# Antibody side chains against a helix-turn-helix protein

This site posed the problem of covering hydrophobic side chains and an exposed stretch of backbone while accommodating the lysines, arginines and glutamates around them. The target was a helix-turn-helix domain protein from unclassified Candidatus Hydrogenedentes, and the binder was an antibody Fv. All structures and binding effects here were computed, not measured.

Target sequence: MEKLIDVREVAKVLGVSTRKVWAMRDAGYMPMPVKLGGSVRWLESALSEWLRNGAPDCRKMKGGQYGR

Starting Fv: VH: QVQLVQSGAEVKKTGSSVKVSCKASGYTFTDHYIHWVRQAPGQALEWMGHFEPGDSTTKYNDKFKGRVTLTVDRSMSTAYMELSSLRSEDTAMYYCKTGPNIFAYWGQGTMVTVSS VL: DIVMTQSPDSLAVSLGERATINCKSSQSLQGKNIKMNLLTWYQQKPGQPPKLLIYWASTRESGVPDRFSGSGSGTDFTLTISSLQAEDVAVYYCQNANTDSQTFGQGTKVEIK

The predicted pose of the binder on its target:
Amino acid sequence: MEKLIDVREVAKVLGVSTRKVWAMRDAGYMPMPVKLGGSVRWLESALSEWLRNGAPDCRKMKGGQYGR
Amino acid sequence: QVQLVQSGAEVKKTGSSVKVSCKASGYTFTDHYIHWVRQAPGQALEWMGHFEPGDSTTKYNDKFKGRVTLTVDRSMSTAYMELSSLRSEDTAMYYCKTGPNIFAYWGQGTMVTVSS
Amino acid sequence: DIVMTQSPDSLAVSLGERATINCKSSQSLQGKNIKMNLLTWYQQKPGQPPKLLIYWASTRESGVPDRFSGSGSGTDFTLTISSLQAEDVAVYYCQNANTDSQTFGQGTKVEIK
Repeated sequence: MEKLIDVREVAKVLGVSTRKVWAMRDAGYMPMPVKLGGSVRWLESALSEWLRNGAPDCRKMKGGQYGR
Repeated sequence: QVQLVQSGAEVKKTGSSVKVSCKASGYTFTDHYIHWVRQAPGQALEWMGHFEPGDSTTKYNDKFKGRVTLTVDRSMSTAYMELSSLRSEDTAMYYCKTGPNIFAYWGQGTMVTVSS
Repeated sequence: DIVMTQSPDSLAVSLGERATINCKSSQSLQGKNIKMNLLTWYQQKPGQPPKLLIYWASTRESGVPDRFSGSGSGTDFTLTISSLQAEDVAVYYCQNANTDSQTFGQGTKVEIK
């Protein structure tokens, strides 16, 4: 089952504030989120792959399957 | 380039309070938690709590409940840890830090010595 | 609280030989939804603050030599120094790296035999 991850859980795993997570999202550093009405979430599978690769800057990735 | 610079060593009497400062530079202050960790001589590191400068929320280790107050001055990019009702076992090196995971920087430490 | 237990408490290793430090947590450090292990390793030299070596159990921090590696998951973790150098003499700590509740192992002192 595909899980949707909120900003608080992302921040917890990264060890940063939710403000920093939003800043990273806005700058394109992270996998592209999905929108659920007024809410922003991430696919667990996309986050997990990104994290396994060391949370690379998605702007620098070739063909960016995480959020281009 | 990230630096966390702490205030100087303190010698305090039991029953008093201490306030340690931590000035941050090299990053946007509101982007990261400031955590406080202490280390008594010859002992393990002990997490005291954190302050999130972006929304001013705090979380404390229950061991220190009621004795620790964490604050910040955003205009000076400075975090503060105040420990009240000092005891001799509060003698330790006190650190501020960011992190823990992808942005884990530490201050140089502030030695606080508590004597009767 | 999650108790972090390191072994051994101290370790004497000849230059160029392997040093192995174990860390055990009383509960899993693996995330509930995101399956990352929130386990961090630090190096602390006398008179200095701790220095980050490894985060997420196995991810090496930038600038940390390749001889340092982390492994394990769940409750059992290992820090390995594949070829001990003189500058590696230090105390090593593992940490439950949960942002809201952090606990540290008691430390492992590494010395040259």

Numbering runs sequentially along each chain, without an antibody scheme. Each candidate was made from, and compared with, the best design so far, called the baseline.

## CDR-H3 and the turn around target G15

With heavy-chain N101D in place, predicted binding was far weaker than for the baseline. The asparagine had hydrogen-bonded to the backbone of target V13 and rested against L14, whereas the mutant could not be placed reliably. Aspartate cannot donate a hydrogen bond as the amide can, so it may have left an unpaired charge facing backbone carbonyls.

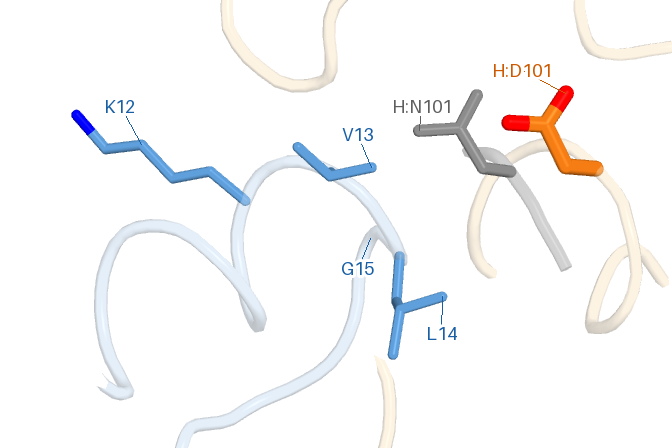
Heavy-chain N101D beside target K12 to G15, with the old side chain gray, the new one orange and target residues blue. Only one of the repeated predictions is pictured each time, with dashes for its possible hydrogen bonds; some don't hold up in repeat predictions, and the text doesn't count them.

Given heavy-chain N101W, the model expected diminished binding. Tryptophan touched target V13 and L14 and hydrogen-bonded to both backbones. However, light-chain W56 lost its hold on target V13, and light-chain I34 left target L51. The large ring probably gained its contacts at the expense of other positions.

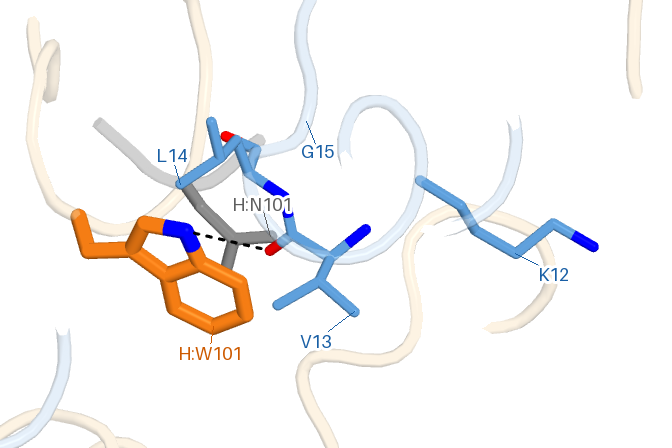
Heavy-chain N101W with target K12, V13, L14 and G15.

Heavy-chain P100F made predicted binding weaker. Proline had only grazed target G15, and the phenylalanine candidate gave no dependable structure to explain the loss. Added bulk or the removal of proline's backbone constraint could have been responsible.

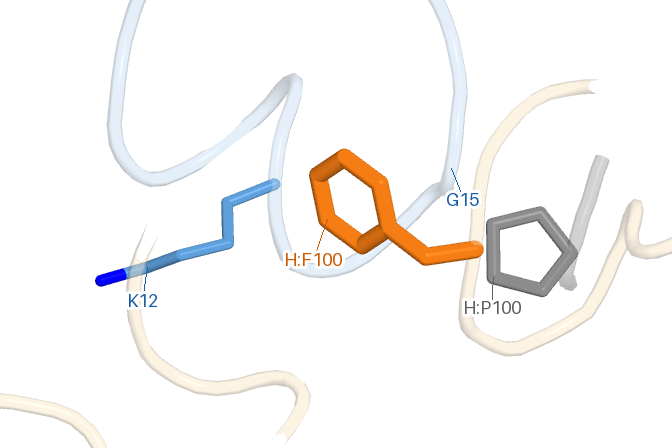
Heavy-chain P100F with target K12 and G15.

## CDR-H1 and target R19

Introducing heavy-chain T30H was predicted to leave binding intact. Threonine had lain at the fringe of target S17 and R19, and histidine settled against R19. Light-chain T99 gained a hydrogen bond to the target K12 backbone, but heavy-chain D31 lost its salt bridge to target K20, suggesting an even trade.

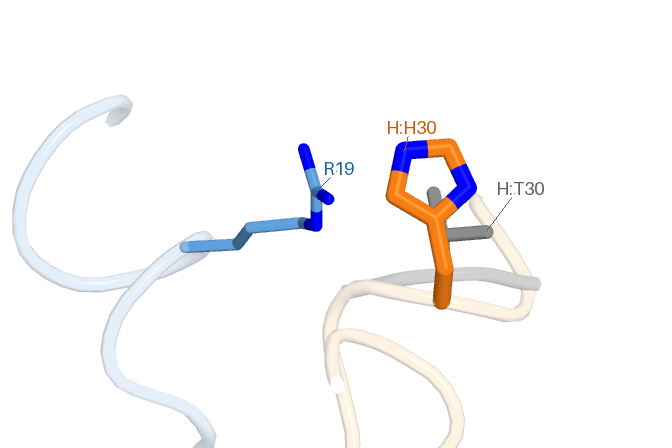
Heavy-chain T30H beside target R19.

With heavy-chain T30D, modelled binding was about the same as for the baseline. The aspartate lay against target R19, and its backbone hydrogen-bonded to S17. Heavy-chain D31 merely switched its salt bridge from target K20 to R19, so the extra charge added no ion pair overall.

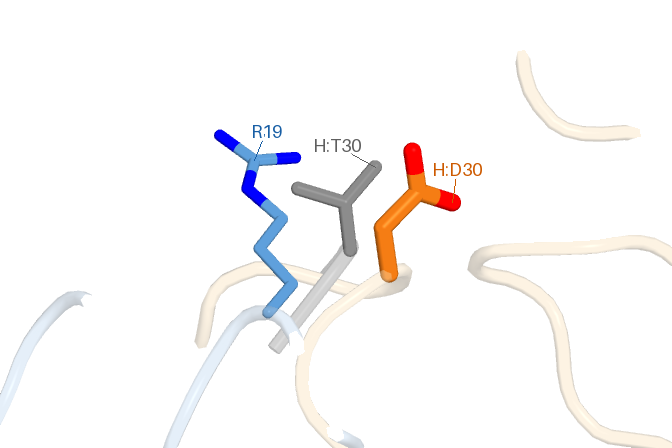
Heavy-chain T30D beside target R19.

## The light chain along the target's first helix

For light-chain N98F, in CDR-L3, the model expected unaltered binding. The ring leaned on target K12, which asparagine had scarcely reached. Gains elsewhere, including light-chain I34 against target L47, were apparently offset by losses, including heavy-chain I102 against target L14.

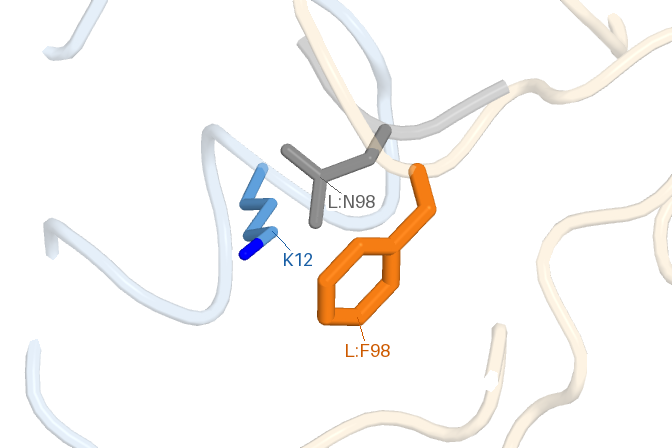
Light-chain N98F next to target K12.

Light-chain N33E, in CDR-L1, made no real difference to predicted binding. Asparagine had contacted target K3, I5 and E9, hydrogen-bonding to E9. Glutamate gave up that bond and the I5 contact for a salt bridge with K3, whose value the nearby acidic E9 may have blunted.

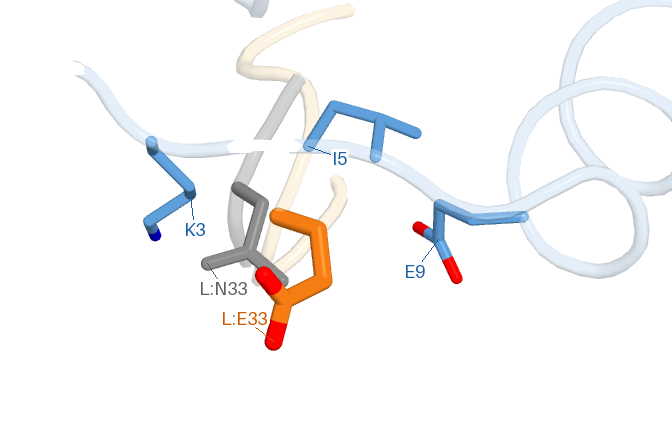
Light-chain N33E among target K3, I5 and E9.

Introducing light-chain L38S raised predicted binding greatly, and this candidate became the baseline. Leucine had pressed against target V13, while serine made no lasting target contact. Across the interface, heavy-chain Y33 gained a backbone-to-backbone hydrogen bond with target G15, and heavy-chain P100 closed onto target L14 and G15. Some contacts disappeared, including the bond from heavy-chain N101 to target V13. Plausibly, removing bulk from CDR-L1 let the target seat differently against both chains.

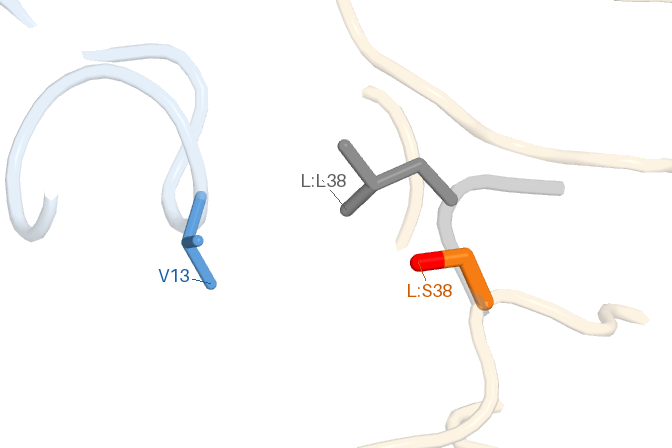
Light-chain L38S with target V13.

## Around the target's hydrophobic patch

With heavy-chain H32Y in place, computed binding roughly matched the new baseline. Both rings lay against target V16, and the tyrosine hydroxyl added no contact.

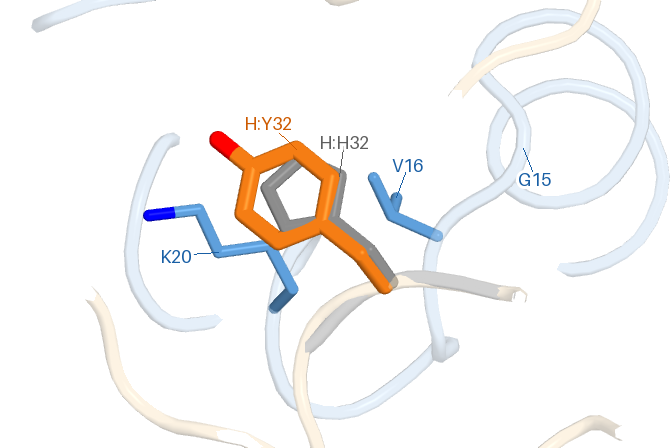
Heavy-chain H32Y with target G15, V16 and K20.

Given light-chain I34L, expected binding was essentially unaltered. Isoleucine had covered target I5 and V13. Leucine kept V13 and exchanged I5 for E44, L47, S48 and L51, while light-chain N33 stopped packing against target E9. Reaching more residues brought no predicted advantage.

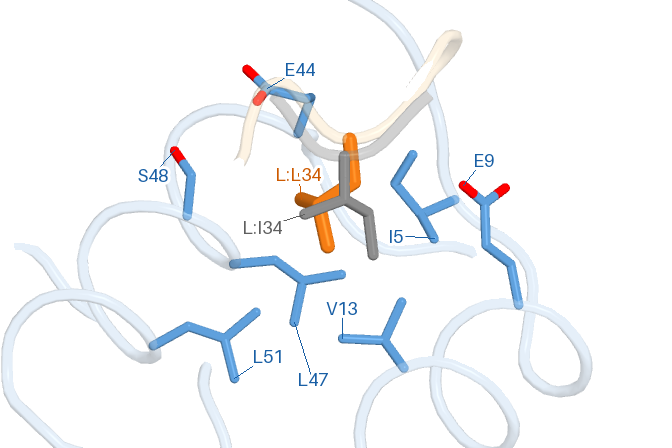
Light-chain I34L amid target I5, V13, E44, L47, S48 and L51.

## CDR-H3 and the target backbone

Heavy-chain P100H weakened predicted binding. In this baseline, proline sat against target L14 and G15. Histidine kept G15 and hydrogen-bonded to the K12 backbone, but lost L14, and light-chain D100 no longer packed against target K12. Together with the phenylalanine result, this suggested that the loop preferred proline's compact, constrained ring.

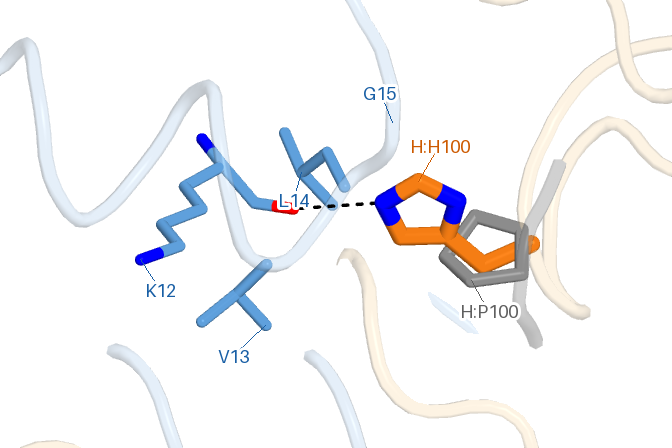
Heavy-chain P100H alongside target K12 to G15.

Introducing heavy-chain G99H raised predicted binding, and the mutation joined light-chain L38S in the baseline. Glycine had made no persistent contact, whereas histidine rested on target G15. Heavy-chain N101 also gained a hydrogen bond to the target L14 backbone, although heavy-chain P100 lost its packing on target L14 and G15. Because G15 has no side chain, its exposed backbone may have offered a good seat for a flat ring.

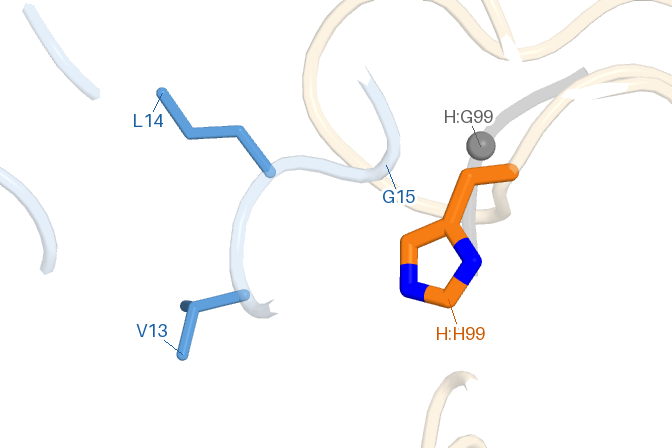
Heavy-chain G99H alongside target V13, L14 and G15.

## CDR-L1 and the helix bearing target L51

With light-chain M36R in place, predicted binding was far weaker than for the baseline. Methionine had lain across target S48, L51 and R52, and arginine kept only S48 and R52. The likely costs were uncovering hydrophobic L51 and placing a positive charge beside R52.

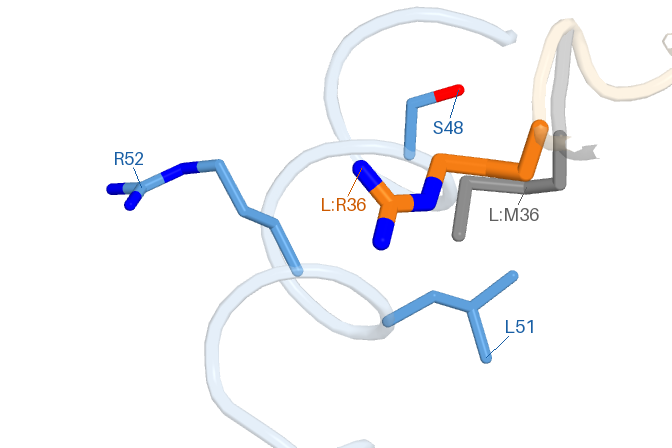
Light-chain M36R facing target S48, L51 and R52.

Given light-chain M36I, the model expected improved binding, and this mutation was carried forward too. Isoleucine stayed against target L51 and R52. The backbone of neighbouring light-chain K35 traded a hydrogen bond to target E44 for bonds to S48 and R52, and heavy-chain N101 regained its bond to target V13. A shorter, branched hydrophobe may have let the loop approach the helix while keeping L51 covered.

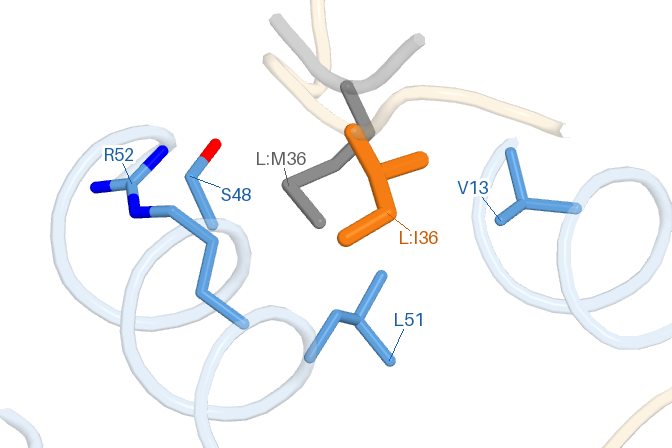
Light-chain M36I facing target V13, S48, L51 and R52.

## The polar edges

Heavy-chain T30I left predicted binding about the same. Threonine by now hydrogen-bonded to target R19, and isoleucine replaced that bond with packing, while heavy-chain D31 lost its salt bridge to target K20. These polar interactions may have been worth little in competition with water.

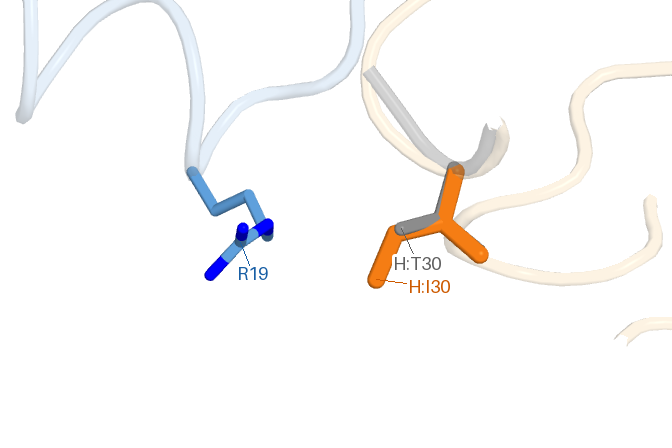
Heavy-chain T30I beside target R19.

Introducing light-chain N33Q left modelled binding intact. Asparagine had hydrogen-bonded to target K3 and E9, while the longer glutamine only rested on E9. As with glutamate here, giving up asparagine's bonding appeared to cost little.

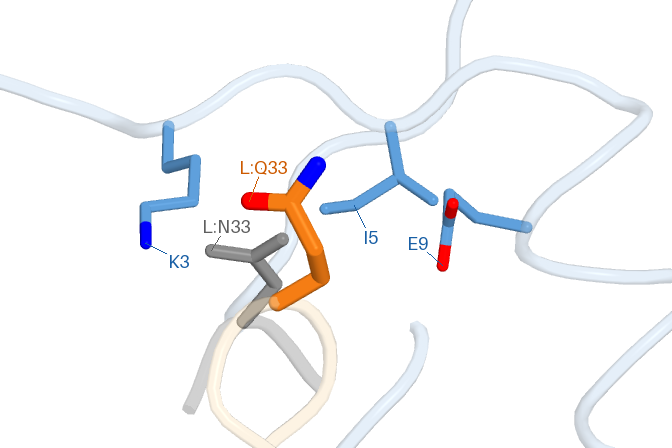
Light-chain N33Q among target K3, I5 and E9.

## The interface as a whole

The best design combined light-chain L38S and M36I with heavy-chain G99H. It was predicted to bind far better than the starting Fv, and its interface was modelled with confidence.

Final Fv: VH: QVQLVQSGAEVKKTGSSVKVSCKASGYTFTDHYIHWVRQAPGQALEWMGHFEPGDSTTKYNDKFKGRVTLTVDRSMSTAYMELSSLRSEDTAMYYCKTHPNIFAYWGQGTMVTVSS VL: DIVMTQSPDSLAVSLGERATINCKSSQSLQGKNIKINSLTWYQQKPGQPPKLLIYWASTRESGVPDRFSGSGSGTDFTLTISSLQAEDVAVYYCQNANTDSQTFGQGTKVEIK

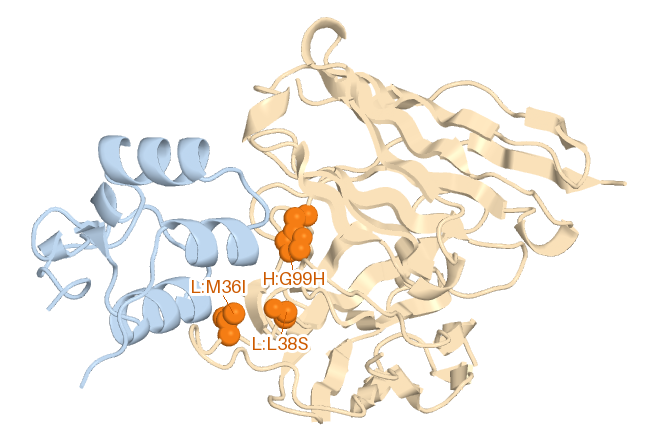
The final complex, with the target pale blue, the binder pale orange and side chains that differ from the start as orange spheres.

On the heavy chain, the predictions favored a close fit to the target backbone from V13 to S17. That meant histidine at 99 against target G15, proline at 100, and a small, neutral hydrogen-bond donor, asparagine, at 101. Backbone bonds from heavy-chain D31 and Y33 completed the fit.

On the light chain, they favored hydrophobic cover for target V13, L14, L47 and L51, supplied by isoleucine or leucine at 34, isoleucine at 36 and the unvaried W56. The largest predicted gain came from a small serine at light-chain 38, even though it had no stable target contact itself.

The predictions argued against aspartate or tryptophan at heavy-chain 101, aromatic rings at heavy-chain 100, and arginine at light-chain 36. Heavy-chain 30 and 32 and light-chain 33 and 98 tolerated the mutations tried, but adding acidic side chains near the target's basic edges brought no predicted benefit.